Binding an exposed strand of a Meiothermus JAB domain protein

An exposed β-strand poses a problem of exchange: its backbone already hydrogen-bonds to water, so a partner must replace those bonds while accommodating the side chains alongside. Here the strand mixed acidic and hydrophobic residues and belonged to a prokaryotic homolog of the JAB domain protein from Meiothermus.

Target sequence: MMLRLPKACLEQTLAYLRSALPHEGVGLWVGRAGRVVEFWPLRNVHPRPCERYEADPQALVEAVRRIEQRGLELVAIVHSHPSGPLLPSEADRAQAYWRVPYVIFDMRTGNFRAFCLPQTEEVPVWLEE

Starting minibinder, 63 residues: QKKNFRIRALVFAGRIYFEAQLLDENGNPDKSVPPFKEKSEEGMSYAEARAEFVKLADEYFAQ

The two are predicted to dock like this:
């Protein structure tokens, strides 16, 4: 498995995740066949948002419905760690219910890694310009 | 002389692997010239690594 990420989508993702600091940001990569075409921000509704994330469950269900209505697919779930690390936490692995890669951004650098969870198998990401 | 090339990068295992493909005057890949490839230092930000890569690619294709 691998993902393809246009540079514009990366820039949109980073802009949103930076705007969420010092909170963990969360959002969706939407597209087809592993290729991202859009970034959709979601609100972090976790009671301790500087250290954890939780996407609003109703917003996530509604987002998935809208994705399918547009003939698109959920490609990945994205969240940020304000001070790293670029690795999933135990909580991230435990709440990984969706069958898509989970992408983690380290906001100190803006770098990211994608994983199949809970196994923590890394997924390569091609950045396209 | 600056050349036109297309960049892509593979993000994996904490590094960024860049590839630059030279383009002809019509924007199509010029397959007569080998692509230029380089990897970032571990932990380097994408913006920093890309800027360094572009400098090296410009030098490579200027020959």
């Amino acid at each position: 498995m691998m993902l393809r990420l246009p540079k514009a989508c990366l820039e949109q993702t980073l802009a949103y995740l930076r705007s969420a600091l010092p909170h963990e940001g969360v959002g969706l990569w939407v597209g087809r066949a592993g290729r991202v075409v859009e970034f959709w921000p979601l609100r972090n509704v976790h009671p301790r948002p500087c250290e954890r994330y939780e996407a609003d469950p109703q917003a996530l269900v509604e987002a998935v419905r809208r994705i399918e209505q547009r003939g698109l697919e959920l490609v990945a779930i994205v969240h940020s760690h304000p001070s790293g690390p670029l690795l999933p936490s135990e909580a991230d692995r435990a709440q990984a219910y969706w069958r898509v890669p989970y992408v983690i951004f380290d906001m100190r650098t803006g770098n990211f890694r994608a994983f199949c969870l809970p196994q923590t198998e890394e997924v390569p990401v091609w950045l396209e310009e | 002389q600056k050349k036109n090339f297309r960049i892509r990068a593979l993000v994996f295992a904490g590094r960024i692997y860049f590839e630059a493909q030279l383009l002809d005057e019509n924007g199509n890949p010029d397959k007569s010239v080998p692509p230029f490839k380089e990897k970032s230092e571990e932990g380097m930000s994408y913006a920093e690594a890309r800027a360094e890569f572009v400098k090296l690619a410009d030098e490579y294709f200027a020959q």

All structures and effects on binding described here came from computational prediction, and none was measured in a laboratory.

Initially, the binder's first strand ran along target residues Glu122 to Glu129, with binder Ala9 and Val11 pairing backbones with target Leu127 and Val125. Binder Met44 and Tyr46 made backbone hydrogen bonds to target Asn111, while Tyr46 and Arg50, on the binder's helix, reached target Glu129. Each variant was made from the running best, which was replaced only when outperformed.

1. Arg8Lys and Leu10Met altered the first strand, where Arg8 lay against target Trp126 and Leu10 against Pro124 and Trp126; Ser45Asp altered a loop residue grazing target Thr109 and Asn111. The predicted effect on binding was neutral. Met10 and Asp45 kept the old contacts, Lys8 only brushed Trp126, and binder Ile7 lost its packing on target Glu129, as did Tyr46 its bond to Asn111. Flexible, hydrophobic methionine seemed a passable substitute for leucine.

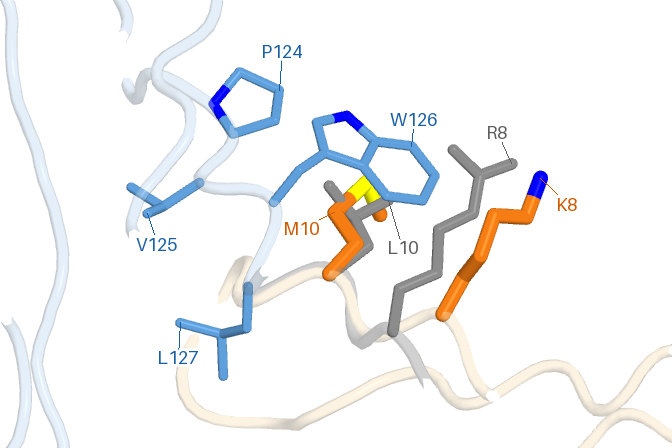
Leu10Met and Arg8Lys, with old side chains gray, new ones orange, and target Pro124, Val125, Trp126 and Leu127 blue. The close-ups each come from a single predicted structure, whose polar contacts are dashed; only those that persist from model to model count as bonds in the text.

2. Ala13Gly removed a methyl group from the loop after the first strand, where the backbone hydrogen-bonded to target Glu122. In the prediction, this variant outperformed the running best, and it was carried forward. Gly13 made the same bond, so contacts did not explain the gain. Glycine may have eased the turn, since it adopts backbone angles that strain other residues.

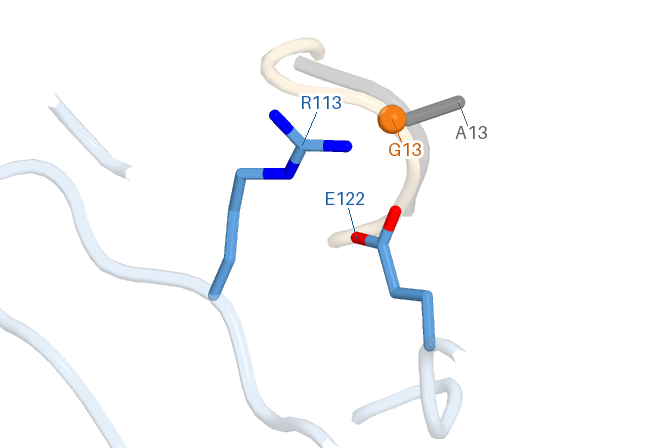
Ala13Gly beside target Arg113 and Glu122.

3. Arg8Ser, Gly13Trp and Met44His replaced a residue resting on target Trp126 and loop residues whose backbones bonded to target Glu122 and Asn111. The model estimated that they greatly diminished binding. All those contacts nevertheless persisted. A bulky tryptophan might have strained the turn, but its effect was not isolated.

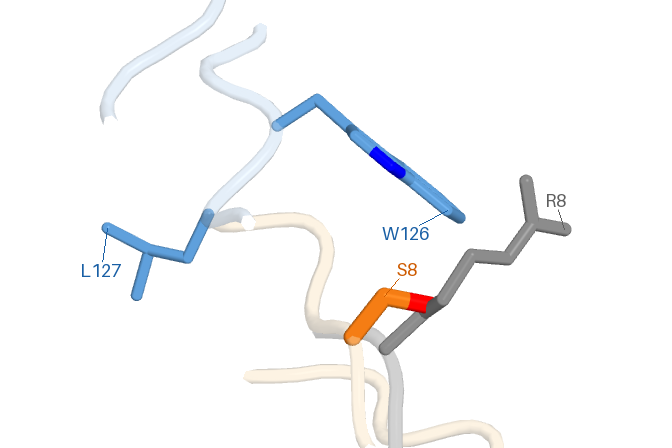
Arg8Ser beside target Trp126 and Leu127.

4. Tyr17Phe removed a hydroxyl from a second-strand residue that had no steady contact with the target. Essentially, it left predicted binding where it was. Phe17 also stayed clear of the target, suggesting that the hydroxyl contributed little to recognition.

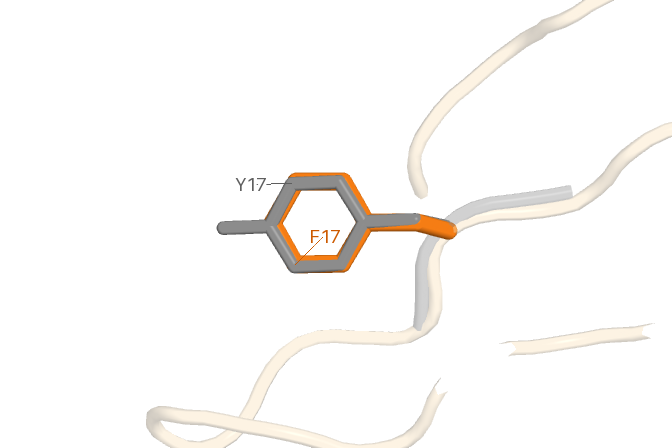
Tyr17Phe, with no target residue near enough to draw.

5. Phe12Ser removed a first-strand ring lying across target Glu122, Val123 and Pro124. With it came Gly13Asp, at the backbone bond to Glu122, and Ser45Leu, at a residue then touching target Thr109. The computed effect was strongly unfavorable. The binder could not be placed with confidence, leaving its new contacts unknown. Lost aromatic packing and a negative charge near Glu122 were both plausible causes.

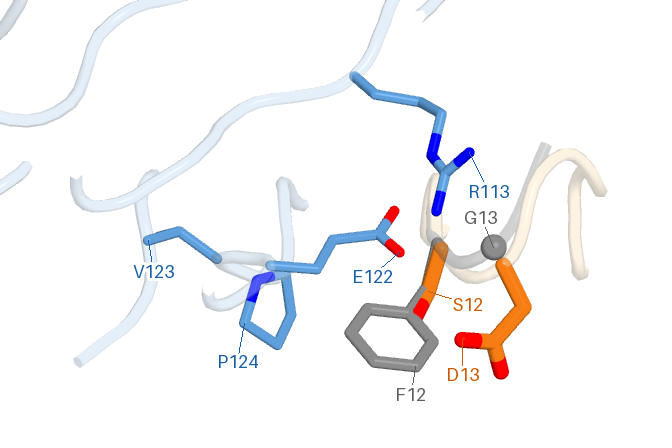
Phe12Ser and Gly13Asp with target Arg113, Glu122, Val123 and Pro124.

6. Leu10Ser and Phe12Gly cut back side chains that together covered target Glu122 to Pro124 and Trp126, while Arg50Lys changed the helix's salt-bridge partner for target Glu129. This set was predicted to fall far short of the running best. No reliable arrangement of the complex emerged. Stripping hydrophobic surface from the strand probably mattered, although the lysine could not be excluded as a cause.

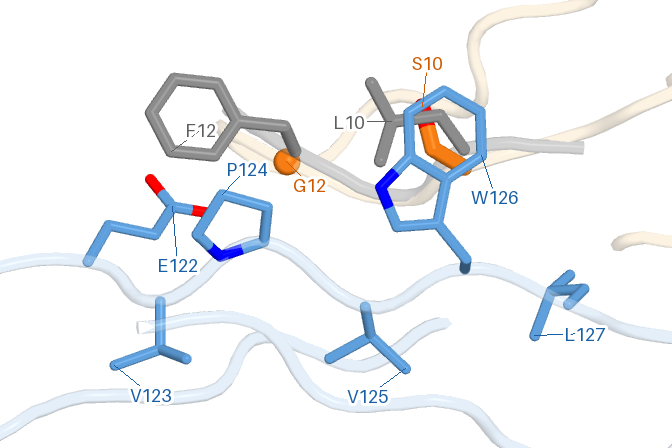
Leu10Ser and Phe12Gly along target Glu122 to Leu127.

7. Ile7Val shortened a first-strand residue touching target Glu129. On the second strand, Arg15Tyr replaced a residue without lasting target contact, and Ile16Tyr one that merely skimmed target Asn111. The model estimated that binding rose greatly, and all three mutations joined Gly13 in the running best. Tyr16 packed against Asn111 and hydrogen-bonded to it, Val7 still touched Glu129, and Tyr15 stayed out of contact. Binder Val11 gained packing on target Val125, while binder Tyr46 lost its bond to Asn111. Tyr16, offering an amide both a flat ring and a polar group, was the likeliest contributor, though it was not tested alone.

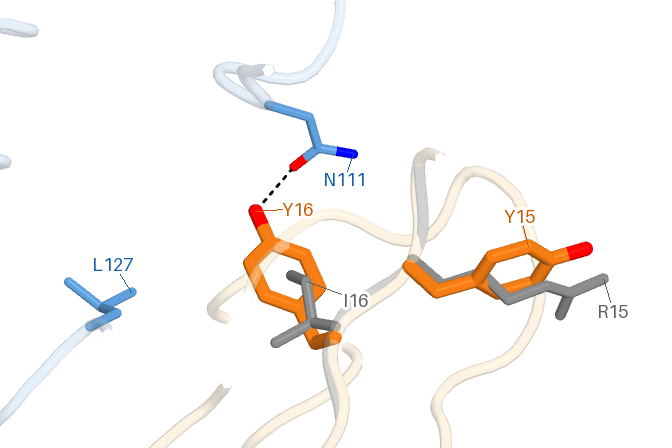
Ile16Tyr and Arg15Tyr with target Asn111 and Leu127.

8. Tyr17Arg put a charge on the second strand, where the tyrosine now brushed target Trp126. Predicted binding hardly moved. Arg17 touched Trp126 just as lightly, and binder Glu19 came to rest against that ring. The position appeared too peripheral for its chemistry to count for much.

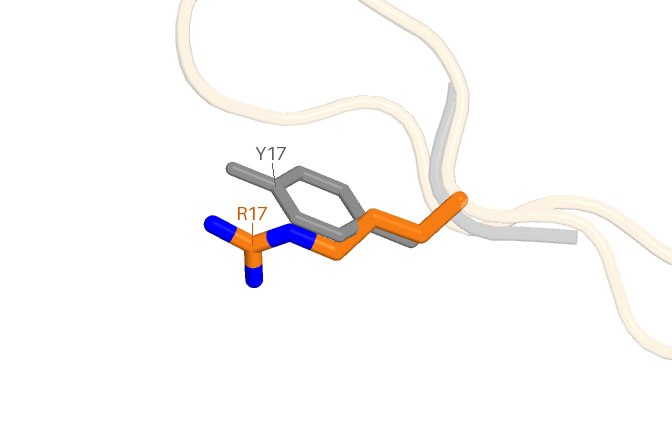
Tyr17Arg, with no target residue within drawing distance.

9. Val11Met lengthened a first-strand residue that packed against target Phe112 and Val125 and paired with the latter's backbone. The modelled effect was unfavorable. Met11 kept the pairing and the Phe112 contact but lost the packing on Val125. New contacts from binder Ala9 and Tyr16 to target Leu127, and from binder Leu10 to Val125, did not compensate. Compact, β-branched valine probably suited both the strand and the available space better.

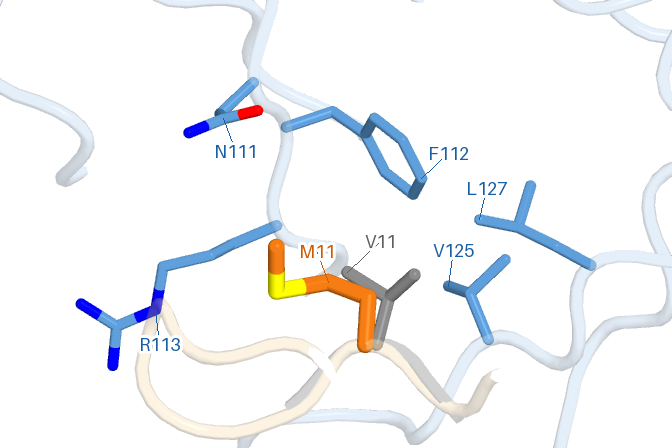
Val11Met among target Asn111, Phe112, Arg113, Val125 and Leu127.

10. Ala9Trp enlarged the residue paired with target Leu127, Tyr16Gln removed the ring on target Asn111, and Ser45His replaced a light contact with Thr109 and Asn111. As computed, the variant underperformed the running best by a wide margin. Trp9 kept the pairing and pressed against target Lys7, Leu127 and Glu129; Gln16 retained only a hydrogen bond to Asn111; His45 touched Thr109 and bonded to its backbone. Binder Tyr46 left Leu127 and Glu129 for the target's Leu10 and Leu14, and binder Val11 lost its packing on target Val125. The indole may have displaced Tyr46, adding contacts at the expense of better ones.

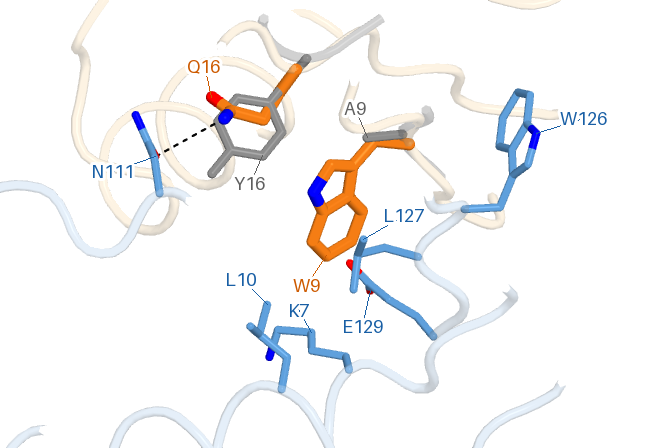
Ala9Trp and Tyr16Gln with target Lys7, Asn111, Leu127 and Glu129.

11. Gly13Lys and Ser45Asn changed the loop residues by target Glu122 and Thr109. Tyr46Asp replaced the helix residue that lay against target Lys7 and Leu127 and hydrogen-bonded to Glu129. The model estimated that these mutations diminished binding. Asp46 traded those contacts for a salt bridge to Lys7, Lys13 added packing on Glu122, and Asn45 remained marginal. Binder Val11 and Arg50 lost packing on target Val125 and Glu129, respectively. An exposed ion pair may have been poor compensation for the ring, though losing Gly13 could also have contributed.

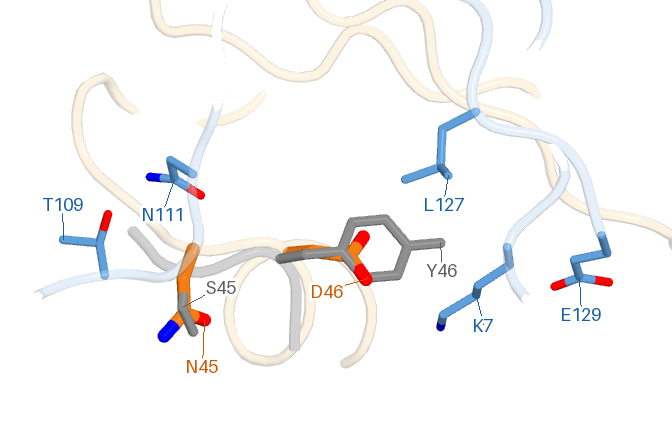
Tyr46Asp and Ser45Asn with target Lys7, Thr109, Asn111, Leu127 and Glu129.

12. Val7Arg, Arg8Glu and Gly13His altered the residues meeting target Glu129, Trp126 and Glu122, respectively. Together they pushed predicted binding sharply downward. Yet Arg7 formed a salt bridge with Glu129, Glu8 stayed on Trp126, and His13 added packing to its bond with Glu122, so the contacts offered no explanation. Possible costs included a strained turn and the loss of a cation beside the electron-rich indole.

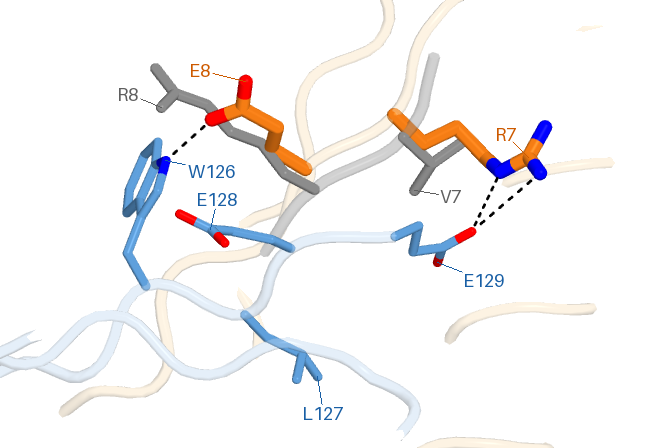
Arg8Glu and Val7Arg along target Trp126 to Glu129.

13. Met44Glu made acidic a loop residue whose backbone bonded to target Asn111. No appreciable effect on binding was predicted. Glu44 preserved the bond, presumably because a main-chain interaction asked little of the side chain here.

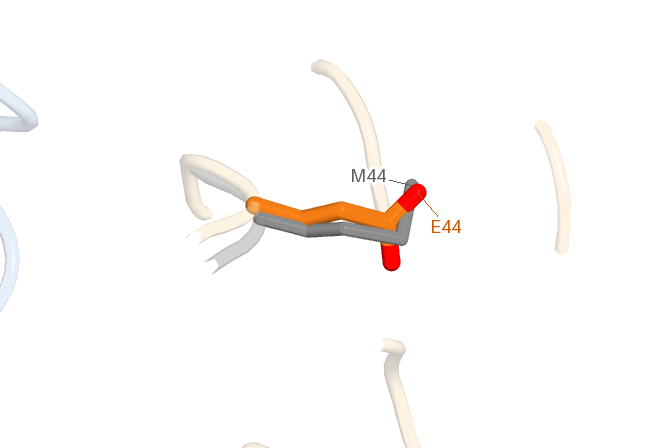
Met44Glu, with no target residue close enough to appear.

14. Arg8Glu and Leu10Met changed the residues covering target Trp126 and Pro124, and Gly13Ser the turn bonded to target Glu122. The set underperformed the running best in the prediction. Each new residue kept its predecessor's contacts, although binder Val11 no longer packed against target Val125. Because Met10 had been tolerated in variant 1, suspicion fell on the charge reversal or the loss of glycine.

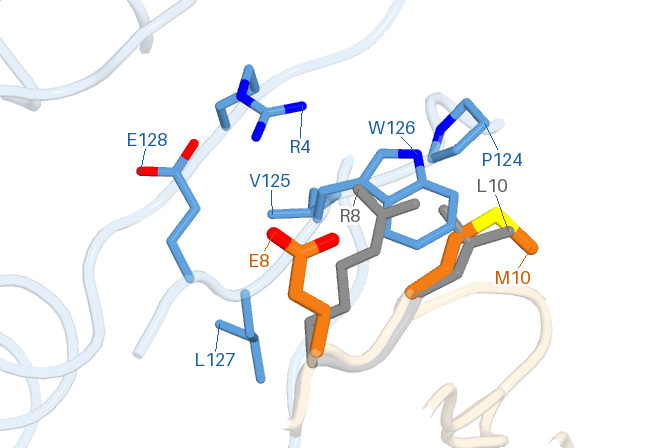
Leu10Met and Arg8Glu with target Arg4 and Pro124 to Glu128.

15. Phe12Gly deleted the side chain resting on target Glu122 and Pro124. By the model's estimate, binding weakened. Gly12 only grazed Glu122 and left Pro124 uncovered. Aromatic faces stack well against proline rings, and this single mutation suggested that such packing mattered, although glycine may also have loosened the strand.

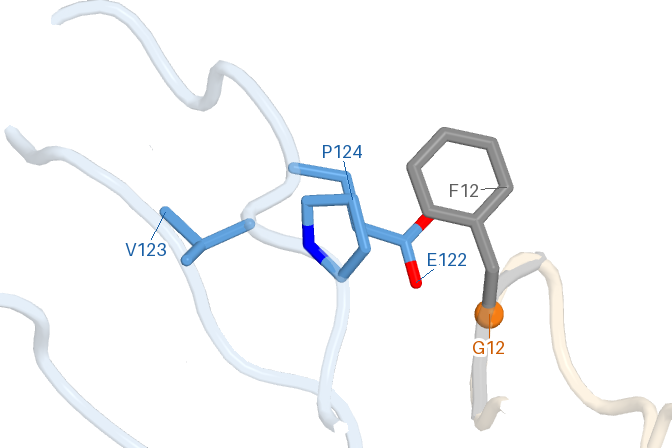
Phe12Gly beside target Glu122, Val123 and Pro124.

16. Lys31Tyr exchanged a charge for a ring at a binder loop position lacking any stable target contact. It moved expected binding in neither direction. Tyr31 found no partner either, probably because this loop lay outside the interface.

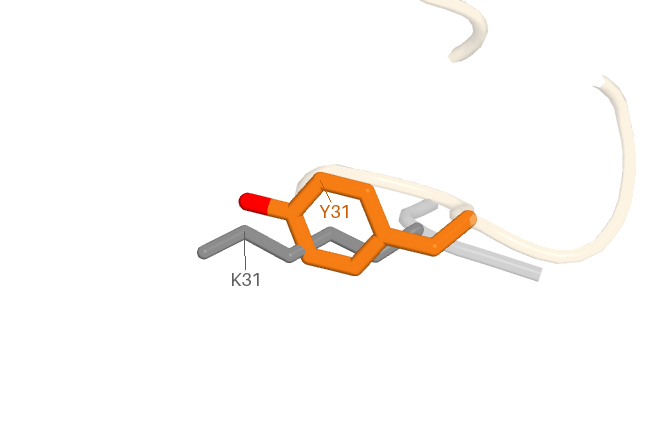
Lys31Tyr, with no target residue near enough to show.

17. Val7Asn, Val11Glu and Tyr16Asn replaced the residues packed, respectively, against target Glu129, against Phe112 and Val125, and against Asn111. The predicted effect was unfavorable. Asn7 added a backbone bond to Glu129 and Glu11 kept valine's contacts, but Asn16 scarcely reached Asn111. Binder Ser45 and Tyr46 gained contacts with target Thr109. The loss of tyrosine's hydrogen bond and packing, or the cost of removing water from a carboxylate among hydrophobic neighbors, may have outweighed these additions.

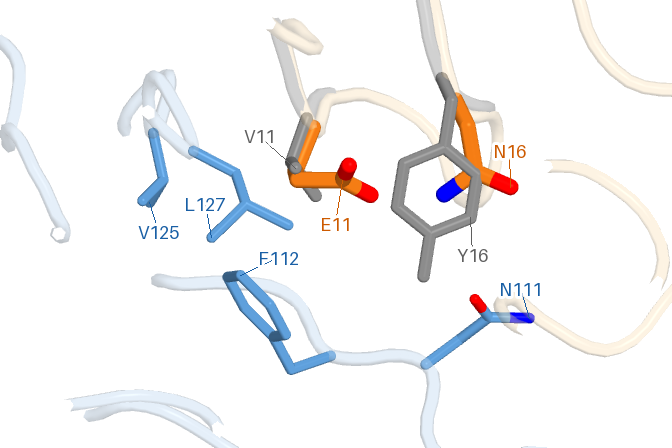
Val11Glu and Tyr16Asn with target Asn111, Phe112, Val125 and Leu127.

18. Leu10Gly removed the binder side chain spanning target Pro124 and Trp126. The variant fell below the running best in predicted binding. Gly10 made only glancing contact with target Val125 and Trp126. Leucine had probably served both to bury those rings and to steady the strand.

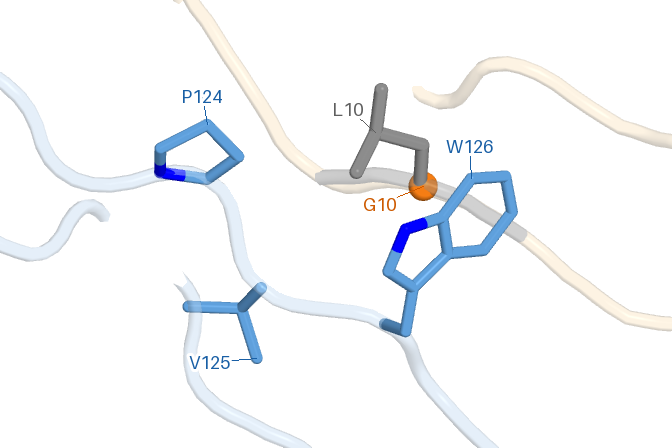
Leu10Gly beside target Pro124, Val125 and Trp126.

19. Leu10Trp placed a large aromatic group where leucine bridged target Pro124 and Trp126. The model estimated that it reduced binding. Trp10 touched Trp126 but not Pro124. Binder Val11 shifted its packing from target Val125 to Leu127, which binder Tyr16 also met, and binder Arg50 no longer sat near the like charge of target Lys7. With glycine also disfavored, the position seemed to reward fit across both rings more than bulk.

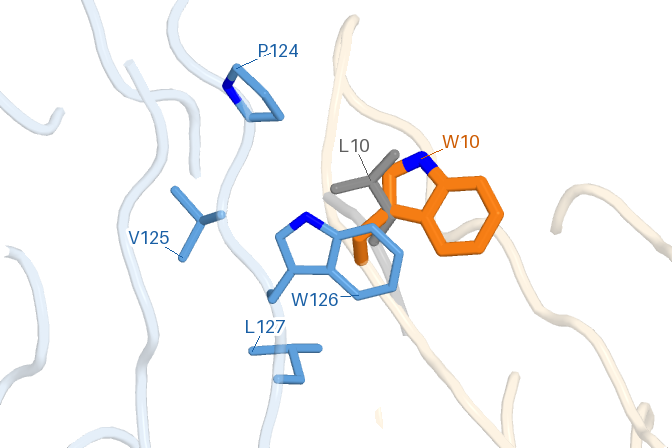
Leu10Trp along target Pro124 to Leu127.

The best design overall was variant 7, which carried Ile7Val, Ala13Gly, Arg15Tyr and Ile16Tyr. It was predicted to bind far better than the starting design, and its interface was modelled with confidence.

Final sequence: QKKNFRVRALVFGGYYYFEAQLLDENGNPDKSVPPFKEKSEEGMSYAEARAEFVKLADEYFAQ

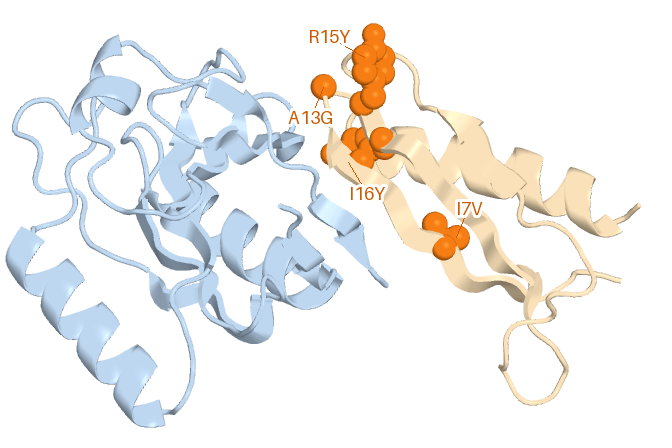
The final complex, with the target pale blue, the binder pale orange, and side chains differing from the start as orange spheres.

The predictions favored a binder strand paired through positions 9 and 11 with target Leu127 and Val125. Single mutations supported compact valine at 11 against target Phe112 and Val125, a medium-sized hydrophobic residue at 10 across Pro124 and Trp126, an aromatic ring at 12 over Glu122 and Pro124, and glycine in the turn at 13. Combined mutations pointed, less certainly, to tyrosine at 16 on target Asn111, a small residue at 9, a cation at 8 beside target Trp126, and tyrosine at 46 against target Lys7, Leu127 and Glu129. Binder Val7 and Arg50 also met Glu129, though their separate worth was untested, while positions 17, 31 and 44 tolerated the single changes tried.

The predictions disfavored removing the side chains at binder positions 10 and 12, tryptophan at 10 and methionine at 11. They also disfavored combinations that put bulk at 9, charge at 11 or a side chain back at 13, or that gave up the ring at 16 or 46, even when new hydrogen bonds or salt bridges appeared.